A protein surface built largely of loops and rich in arginine and lysine poses a problem of compensation. Its charged groups and exposed backbone are well solvated, and a binder must repay the cost of any water it displaces. Such a site occurs on the target here, a bacterial MobA/MobL protein domain-containing protein, and its partner is a helical minibinder of 66 residues.

Target sequence: MASYHLSIKNGKRGSAANHAAYIARVGKYGACLDTPDLVALEHGNLPEWANGDPLYFFKMSDAGERANGAAYRELEIALPSELTQEQQQELAREFVGQVIGPRPYLLALHSPTAALGGVPQDHMHAMFSDRMPDGIERPPESFFSRFNPIHPELGGCKKSSGGKDRGELKGVLMAIREDFAELQNKHLKKYGHPARVDHRSNRDRGIETDAERHLGSGGIKSMTAQEKERYKENRKGLRQAVA

Starting binder sequence: MEEKIEKALAVMEVMDFEEILEELKKIKKKYIKTKEDLKLFMKFLEGFMDDFEFDNDQKNEIKSTF

In silico complex, binder last:
């Protein structure tokens, strides 16, 4: 019986472009293309200024988000080995649509079946922004600006609050697991496989503990004087573009 | 008022949580004179907090300053 694995993490400012390149096997991670572990790469809900380029989108997230805010979130979920890779993609797309919704995202499916000594397990990586497109056209310089509650067109896209206490985080993770379990069973049944045990059966795989560690309280921290100066310089360019 | 609020919030973008709490106390004394001032400031403060990784305890502590 395949193990159930789900984790979520928050990416700090400055890490999003590199992480997007990593899960997409691009740039210096392109040497990993000699290992056939990237099965599929998709994106969605990008603003028009990104021109269909999720790596550029996340590069601009790194430039525009607050130093103490998340530049991305990521869901990592094990995919059922009973399904073919095409069927796993179908499941992953439906899950992203339900859970990530209208938020800009990059979806990568990995199959590390050549790994030595390990049990092969296909995974999806769904990397996304908490910015909620609202139909207002914005340049990249203002998209990540603070939301203006009086004149939304003069500010950035509204952002979902990132931080959650441990009780809220556990509830969010339970809801996501329940949603995935239902979708997984729907797709297993669609393709002639038996349903898996309900996540409410109290099977504890340690996955919840890892997810709780990765999500913790918000990442508010002190910056060095040099980091503050770089942040301020980056912000000047973004503020001027709004004019 | 909106311009003053925006400038105050911009200064706090590089602060940690404890620095933000101290700065909010100063903003309260300096700028928040009426209920109308408070209502406007709280609208902008919600957007400010949404940009950060504050948990609910931290948000409640920030709000309790006012």
């Amino acid at each position: 019986m395949a193990s159930y694995h789900l984790s979520i993490k928050n990416g700090k400012r400055g890490s999003a472009a590199n992480h997007a390149a990593y899960i997409a096997r691009v740039g210096k991670y392109g040497a990993c293309l000699d290992t056939p572990d990237l099965v599929a790469l998709e994106h969605g809900n990008l603003p028009e200024w990104a021109n269909g380029d999720p790596l550029y989108f996340f590069k601009m997230s790194d430039a525009g988000e607050r130093a103490n805010g998340a530049a991305y979130r990521e869901l990592e979920i094990a995919l059922p080995s009973e399904l073919t890779q095409e069927q796993q993609q179908e499941l992953a797309r439906e899950f992203v649509g339900q859970v990530i919704g209208p938020r800009p995202y990059l979806l990568a499916l990995h199959s590390p079946t050549a790994a030595l000594g390990g049990v092969p397990q296909d995974h999806m990586h769904a990397m996304f922004s908490d910015r909620m497109p609202d139909g207002i056209e914005r340049p990249p310089e203002s998209f990540f600006s603070r939301f203006n509650p009086i004149h939304p067109e003069l500010g950035g896209c509204k952002k979902s609050s990132g931080g959650k206490d441990r009780g809220e985080l556990k509830g969010v993770l339970m809801a996501i697991r329940e949603d995935f379990a239902e979708l997984q069973n729907k797709h297993l049944k669609k393709y002639g496989h038996p349903a898996r045990v309900d996540h409410r059966s109290n099977r504890d795989r340690g996955i919840e503990t890892d997810a709780e560690r990765h999500l913790g309280s918000g990442g508010i921290k002190s910056m060095t004087a040099q980091e503050k100066e770089r942040y301020k310089e980056n912000r000047k360019g973004l503020r001027q573009a709004v004019a | 008022m909106e311009e003053k609020i925006e400038k105050a919030l911009a200064v706090m973008e590089v602060m940690d949580f404890e620095e933000i709490l101290e700065e909010l106390k100063k903003i309260k004394k300096k700028y928040i004179k009426t209920k109308e001032d408070l209502k406007l400031f709280m609208k902008f403060l919600e957007g400010f907090m949404d940009d950060f990784e504050f948990d609910n305890d931290q948000k409640n502590e920030i709000k309790s300053t006012f």

All structures and outcomes are computed predictions, with no experimental confirmation. Every change is made in the binder, and each variant is compared with the parent sequence, the best design up to that point.

## Trial 1: L9D

For the L9D variant, predicted binding is worse. In helix 1 of the binder, L9 rests against target R146. Aspartate could in principle pair with that arginine, but the variant cannot be placed reliably on the target. The loss of nonpolar contact is a possible cause, and leucine stays.

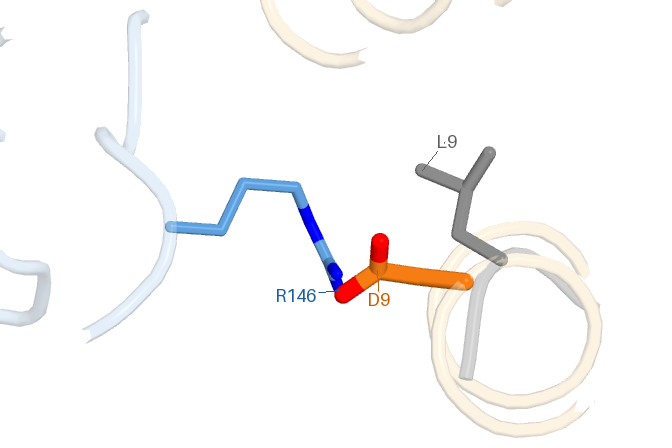
L9D laid onto the parent's pose near target R146, with the old side chain gray, the new one orange and target residues blue. Only one of the repeated predictions is pictured each time, with dashes for its possible hydrogen bonds; the text follows the consensus of the predictions, so the two can differ.

## Trial 2: A10D

With A10D, predicted binding improves. A10, also in helix 1, only grazes target R239, whereas D10 forms a salt bridge with target R146. Binder E6 also gains a backbone hydrogen bond to R146. This position appears to bring a carboxylate within reach of the guanidinium group, and A10D enters the parent sequence.

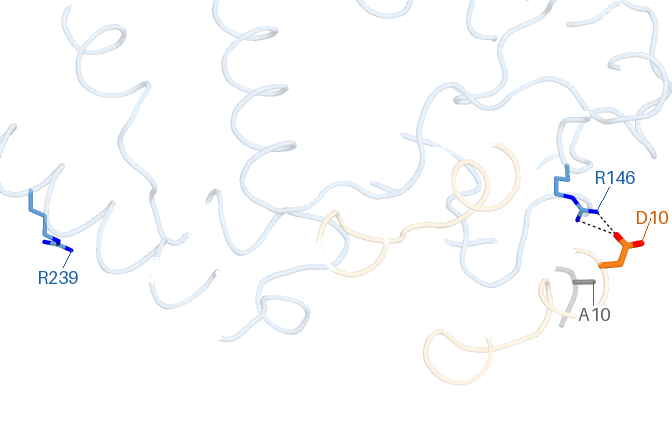
A10D with target R146 and R239.

## Trial 3: F54E

F54E is expected to weaken the complex greatly. F54 lies in the binder loop after helix 3 and makes only glancing contact with target G163. The variant has no dependable pose, and so light a contact does not explain the penalty. Phenylalanine is kept.

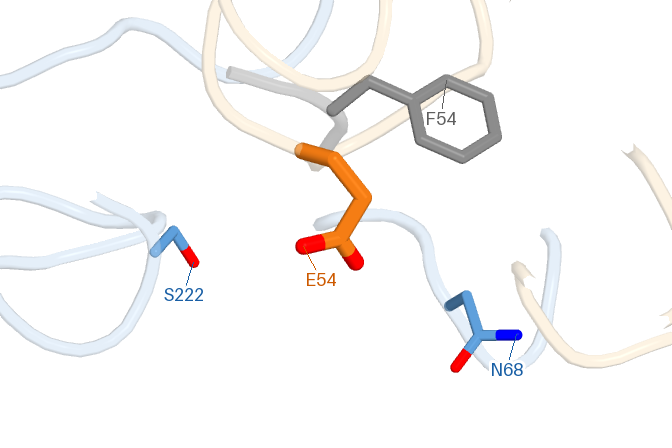
F54E laid onto the parent's pose, with target N68 and S222.

## Trial 4: L9E

Predicted binding after L9E is much weaker. Leucine lies against target R146 in the parent, while the glutamate variant finds no convincing placement. Both acids fare poorly here despite their different reach, which suggests that nonpolar surface matters more than a charge opposite to the arginine's. L9 remains.

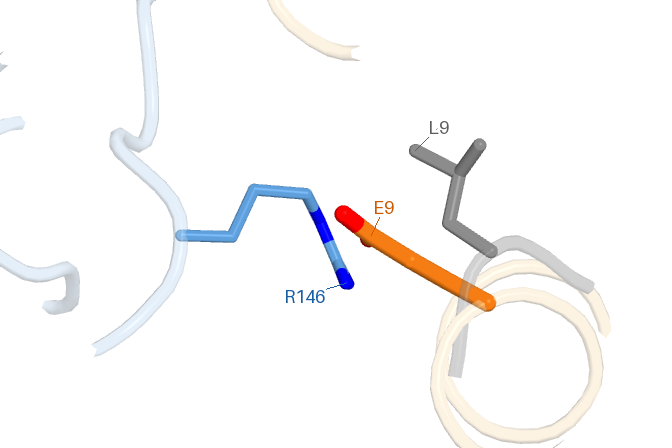
L9E laid onto the parent's pose beside target R146.

## Trial 5: F54H

For F54H, computed affinity falls far below that of the parent sequence. Histidine keeps a flat ring where F54 brushes target G163, but it is smaller and more polar, and the bound arrangement becomes uncertain. Phenylalanine may help shape the binder's own loop, although the contacts do not establish this. The change is dropped.

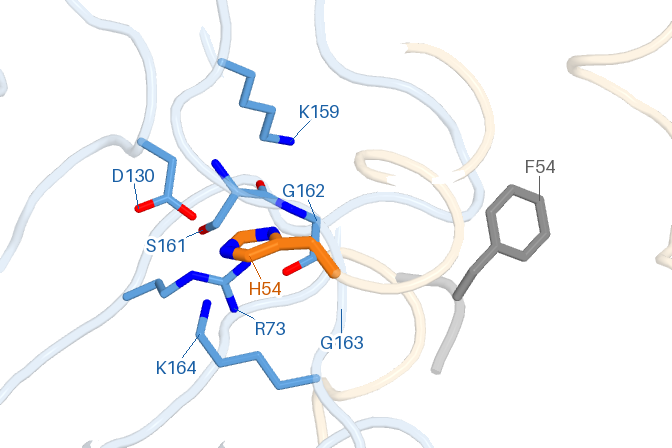
F54H laid onto the parent's pose, with target R73, D130, K159 and S161 through K164.

## Trial 6: D51W

Against the target, the D51W variant is predicted to perform far worse than the parent sequence. From helix 3, D51 lies against target R66 and forms salt bridges with R66 and R131. Tryptophan replaces the charge with a bulky ring, and no reliable complex emerges. Either the lost charge or the added size could be responsible, and D51 stays.

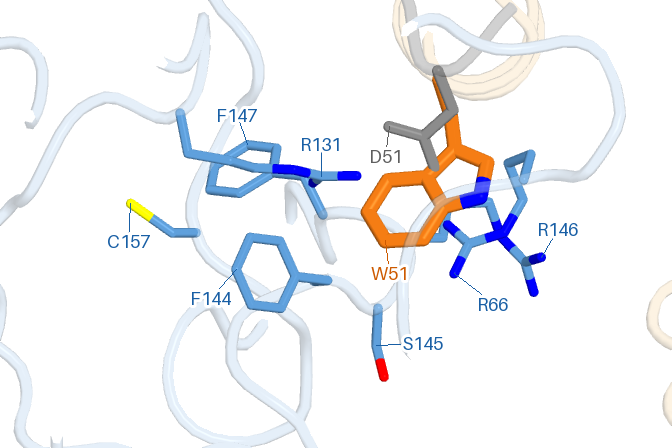
D51W laid onto the parent's pose, with target residues including R66, R131 and R146.

## Trial 7: F48L

For the F48L variant, the modelled interface is much poorer. F48, in helix 3, leans on target R146, but with leucine the binder's position is too uncertain to assign contacts. An aromatic face can associate favorably with arginine, and leucine may be unable to replace that interaction or the ring's bulk. F48 is retained.

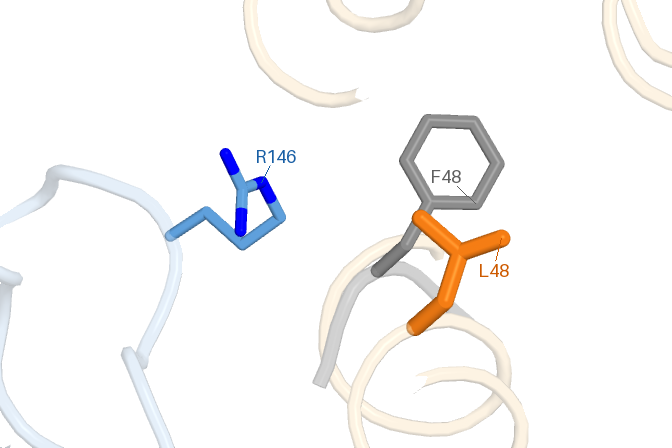
F48L with target R146.

## Trial 8: E53K

With E53K, predicted binding worsens sharply. The binder's loop residue E53 lies over target G69 and A70, forms a salt bridge with R73, and hydrogen bonds to S217 and, backbone to backbone, to N68. The lysine variant has no trustworthy pose. Reversing the charge plausibly turns attraction to R73 into repulsion, and glutamate stays.

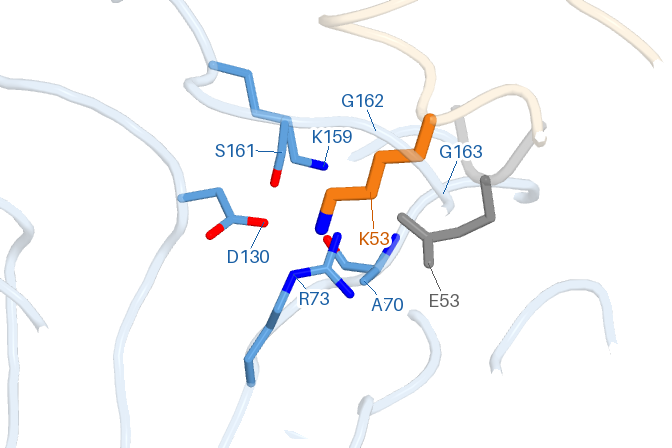
E53K laid onto the parent's pose, with target residues including A70, R73, D130 and K159.

## Trial 9: D57E

D57E is expected to leave the strength of the complex about unchanged. Neither acid makes a persistent target contact from this position in helix 4, which may explain the tolerance. Neighboring binder N56 loses its packing against target E168 at no evident cost. The change is not carried forward.

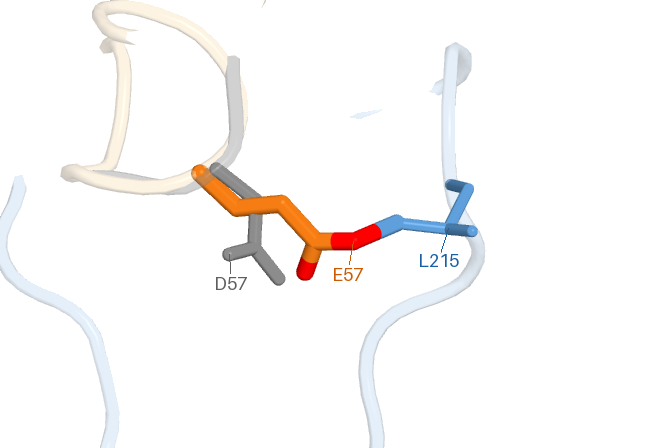
D57E near target L215, with the parent laid onto the new pose.

## Trial 10: E6S

Modelled binding after E6S is much weaker. Serine preserves the backbone hydrogen bond from this helix 1 position to target R146, but the salt bridge disappears. Binder E13 and D51 also lose their salt bridges to target R66, and new contacts elsewhere do not compensate. Serine seems too short to engage R146 with its side chain, and E6 is kept.

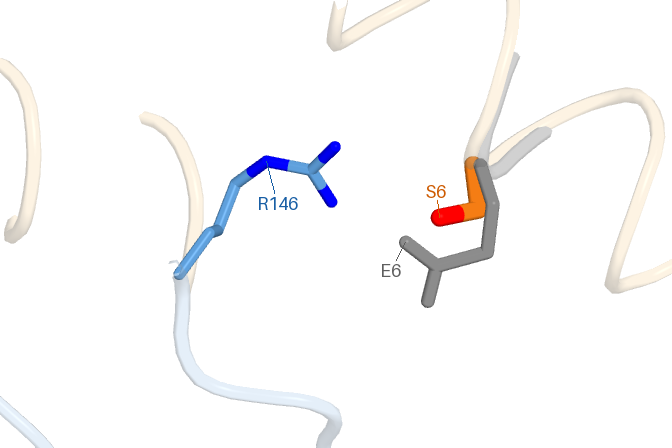
E6S beside target R146, with the parent laid onto the new pose.

## Trial 11: F52M

For F52M, computed affinity rises far above that of the parent sequence. Both residues touch target R66 and N68 from the end of helix 3, but M52 adds a backbone hydrogen bond to N68. Binder E53 gains a hydrogen bond to the target's A70 backbone and contact with K159, while binder F48 loses contact with target R146. Flexible methionine may let the adjoining loop settle more closely than a rigid ring does. F52M joins the parent sequence.

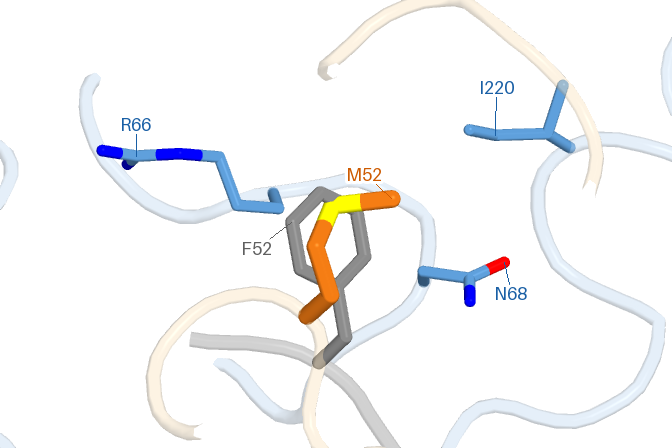
F52M with target R66, N68 and I220, the parent laid onto the new pose.

## Trial 12: D16Q/E53D/F54H

Against the target, the D16Q/E53D/F54H variant is predicted to perform far worse than the parent sequence. In the parent's loops, D16 touches target K221, E53 pairs with target R73 and K159, and the F54 backbone bonds to that of target G163. The variant cannot be positioned with confidence. F54H, damaging alone in an earlier parent, could suffice, so the effects of neutralizing D16 and shortening E53 remain unresolved. None is kept.

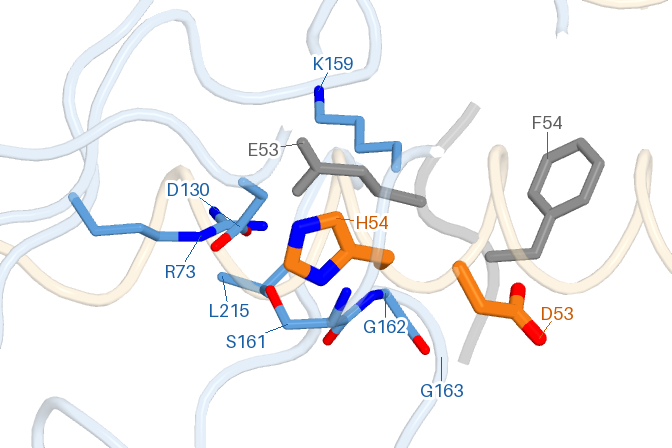
E53D and F54H laid onto the parent's pose, with target residues including R73, K159 and G163.

## Trial 13: E6Y/K43I/G47A

For the E6Y/K43I/G47A variant, predicted binding is better. Y6 gives up the salt bridge to target R146, but keeps the backbone hydrogen bond, adds a bond to that arginine's backbone, and lies against target R146 and N148. In helix 3, I43 touches target P149 as lysine did, and A47 reaches P149 where glycine only skimmed R146.

Nonpolar side chains suit a proline ring, and alanine generally favors a helix more than glycine does. The gain cannot be assigned to any one change, and all three enter the parent sequence.

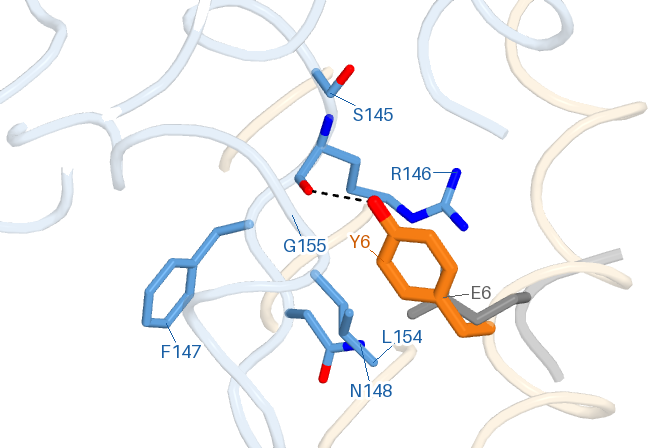
E6Y with target S145 through N148, L154 and G155.

## Trial 14: E53L

With E53L, predicted binding worsens greatly. Leucine contacts target N68, G69, A70 and G218, and its backbone bonds to those of target N68 and G219. It cannot, however, reproduce glutamate's salt bridges with target R73 and K159. Packing appears to be a poor substitute for charge here, and E53 stays.

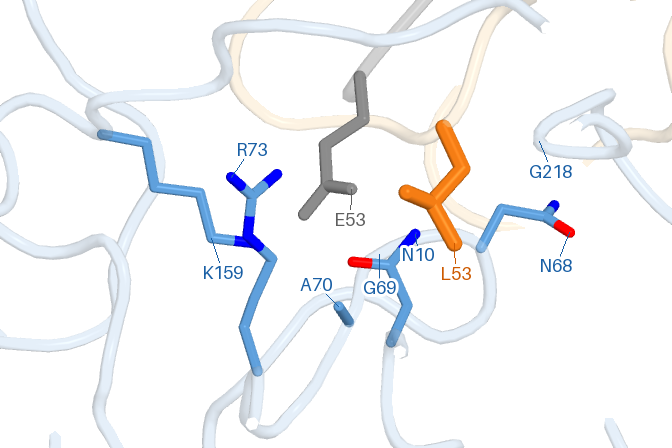
E53L with target residues including N68, G69, A70, R73, K159 and G218.

## Trial 15: Y6L/F44Y/D51E

Y6L/F44Y/D51E is expected to weaken the complex. The binder shifts, and L6 only brushes target R146 and N148, without tyrosine's hydrogen bonds. Y44, in helix 3, keeps phenylalanine's contacts with target P149 and I150. E51 retains the salt bridge to target R131, but loses that to R66 and approaches the like-charged target E65. Positions 6 and 51 both offer plausible causes, though neither is isolated. The parent sequence stands.

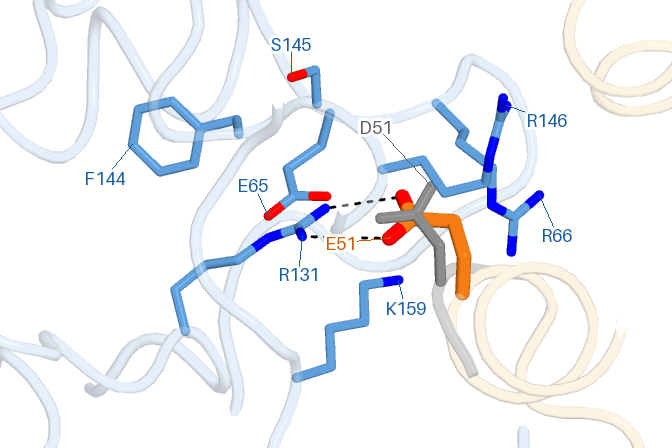
D51E with target residues including E65, R66, R131, R146 and K159.

## Trial 16: D16Y

Computed binding after D16Y is much weaker. D16, in the loop after helix 1, lies against target K221, whereas tyrosine finds no lasting partner. Nearby binder residues D10, E13 and V14 lose contacts with target R239, Y231 and R235, respectively. A small acid near the lysine may help seat this end of the helix, and D16 is retained.

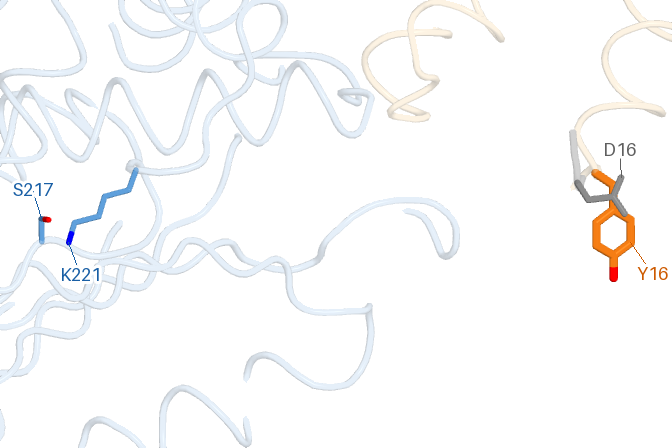
D16Y with target S217 and K221.

## Trial 17: F44W

For F44W, predicted affinity is greatly diminished relative to the parent sequence. F44 covers target P149 and I150, but tryptophan keeps only I150, and binder E2 loses its contacts with target I150 and H151. The larger indole probably fits this loop less well than a six-membered ring does. Phenylalanine stays.

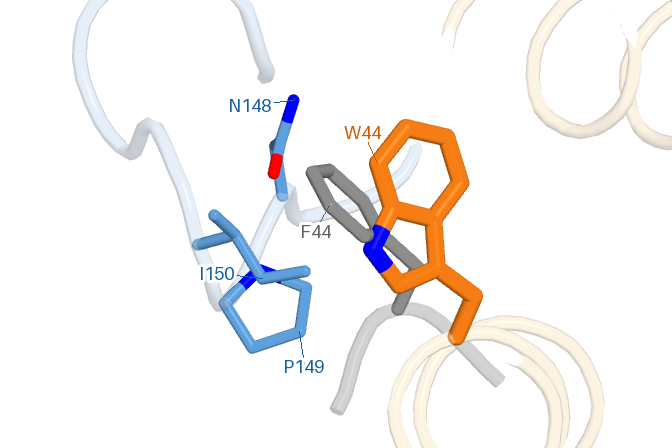
F44W with target N148, P149 and I150.

## Trial 18: E53Y

Against the target, the E53Y variant is predicted to perform far worse than the parent sequence. Tyrosine hydrogen bonds to target R73 and D130 and lies along K159, S161 and G162, but glutamate's salt bridges are gone. Binder D51 picks up a salt bridge to K159, while binder E13 loses one to target R66. Neutral hydrogen bonds apparently cannot replace the carboxylate, and E53 is kept.

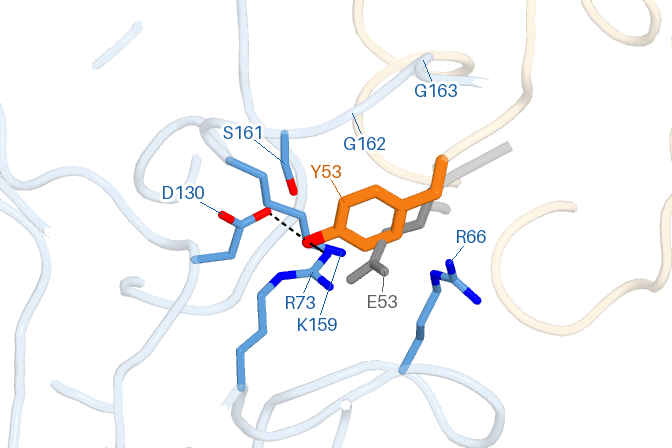
E53Y with target R66, R73, D130, K159 and S161 through G163.

## What the site asks of a binder

The best design carries E6Y/A10D/K43I/G47A/F52M. It is predicted to bind far better than the starting sequence, and its interface is modelled with confidence.

Final binder sequence: MEEKIYKALDVMEVMDFEEILEELKKIKKKYIKTKEDLKLFMIFLEAFMDDMEFDNDQKNEIKSTF

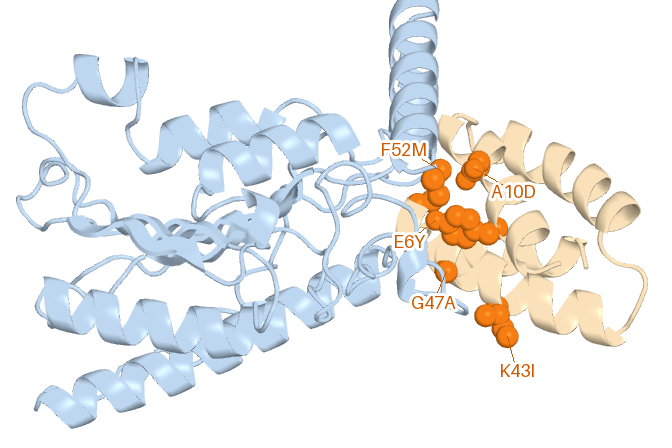
The whole final complex, with the target pale blue, the binder pale orange and the side chains that differ from the start as orange spheres.

The predictions favor acids placed where they can pair with the target's basic groups: binder D10 with R146, D51 with R66 and R131, and E53 with R73 and K159. Binder E13 also pairs with target arginines, though no trial varies it, and aspartate is preferred to tyrosine at binder position 16.

Around these charges, the predictions favor nonpolar side chains of particular shapes: methionine at binder position 52, leucine at 9, and phenylalanine at 44, 48 and 54, although the contacts leave the preference at 54 unexplained. Binder Y6, I43 and A47 are favored as a group along the target loop from R146 to P149, and position 6 seems to suit a long side chain with a polar tip.

The predictions disfavor acids at binder positions 9 and 54 despite the target's positive charge, as well as serine at 6, leucine at 48, histidine at 54, tryptophan at 44 or 51, and loss of the negative charge at 53.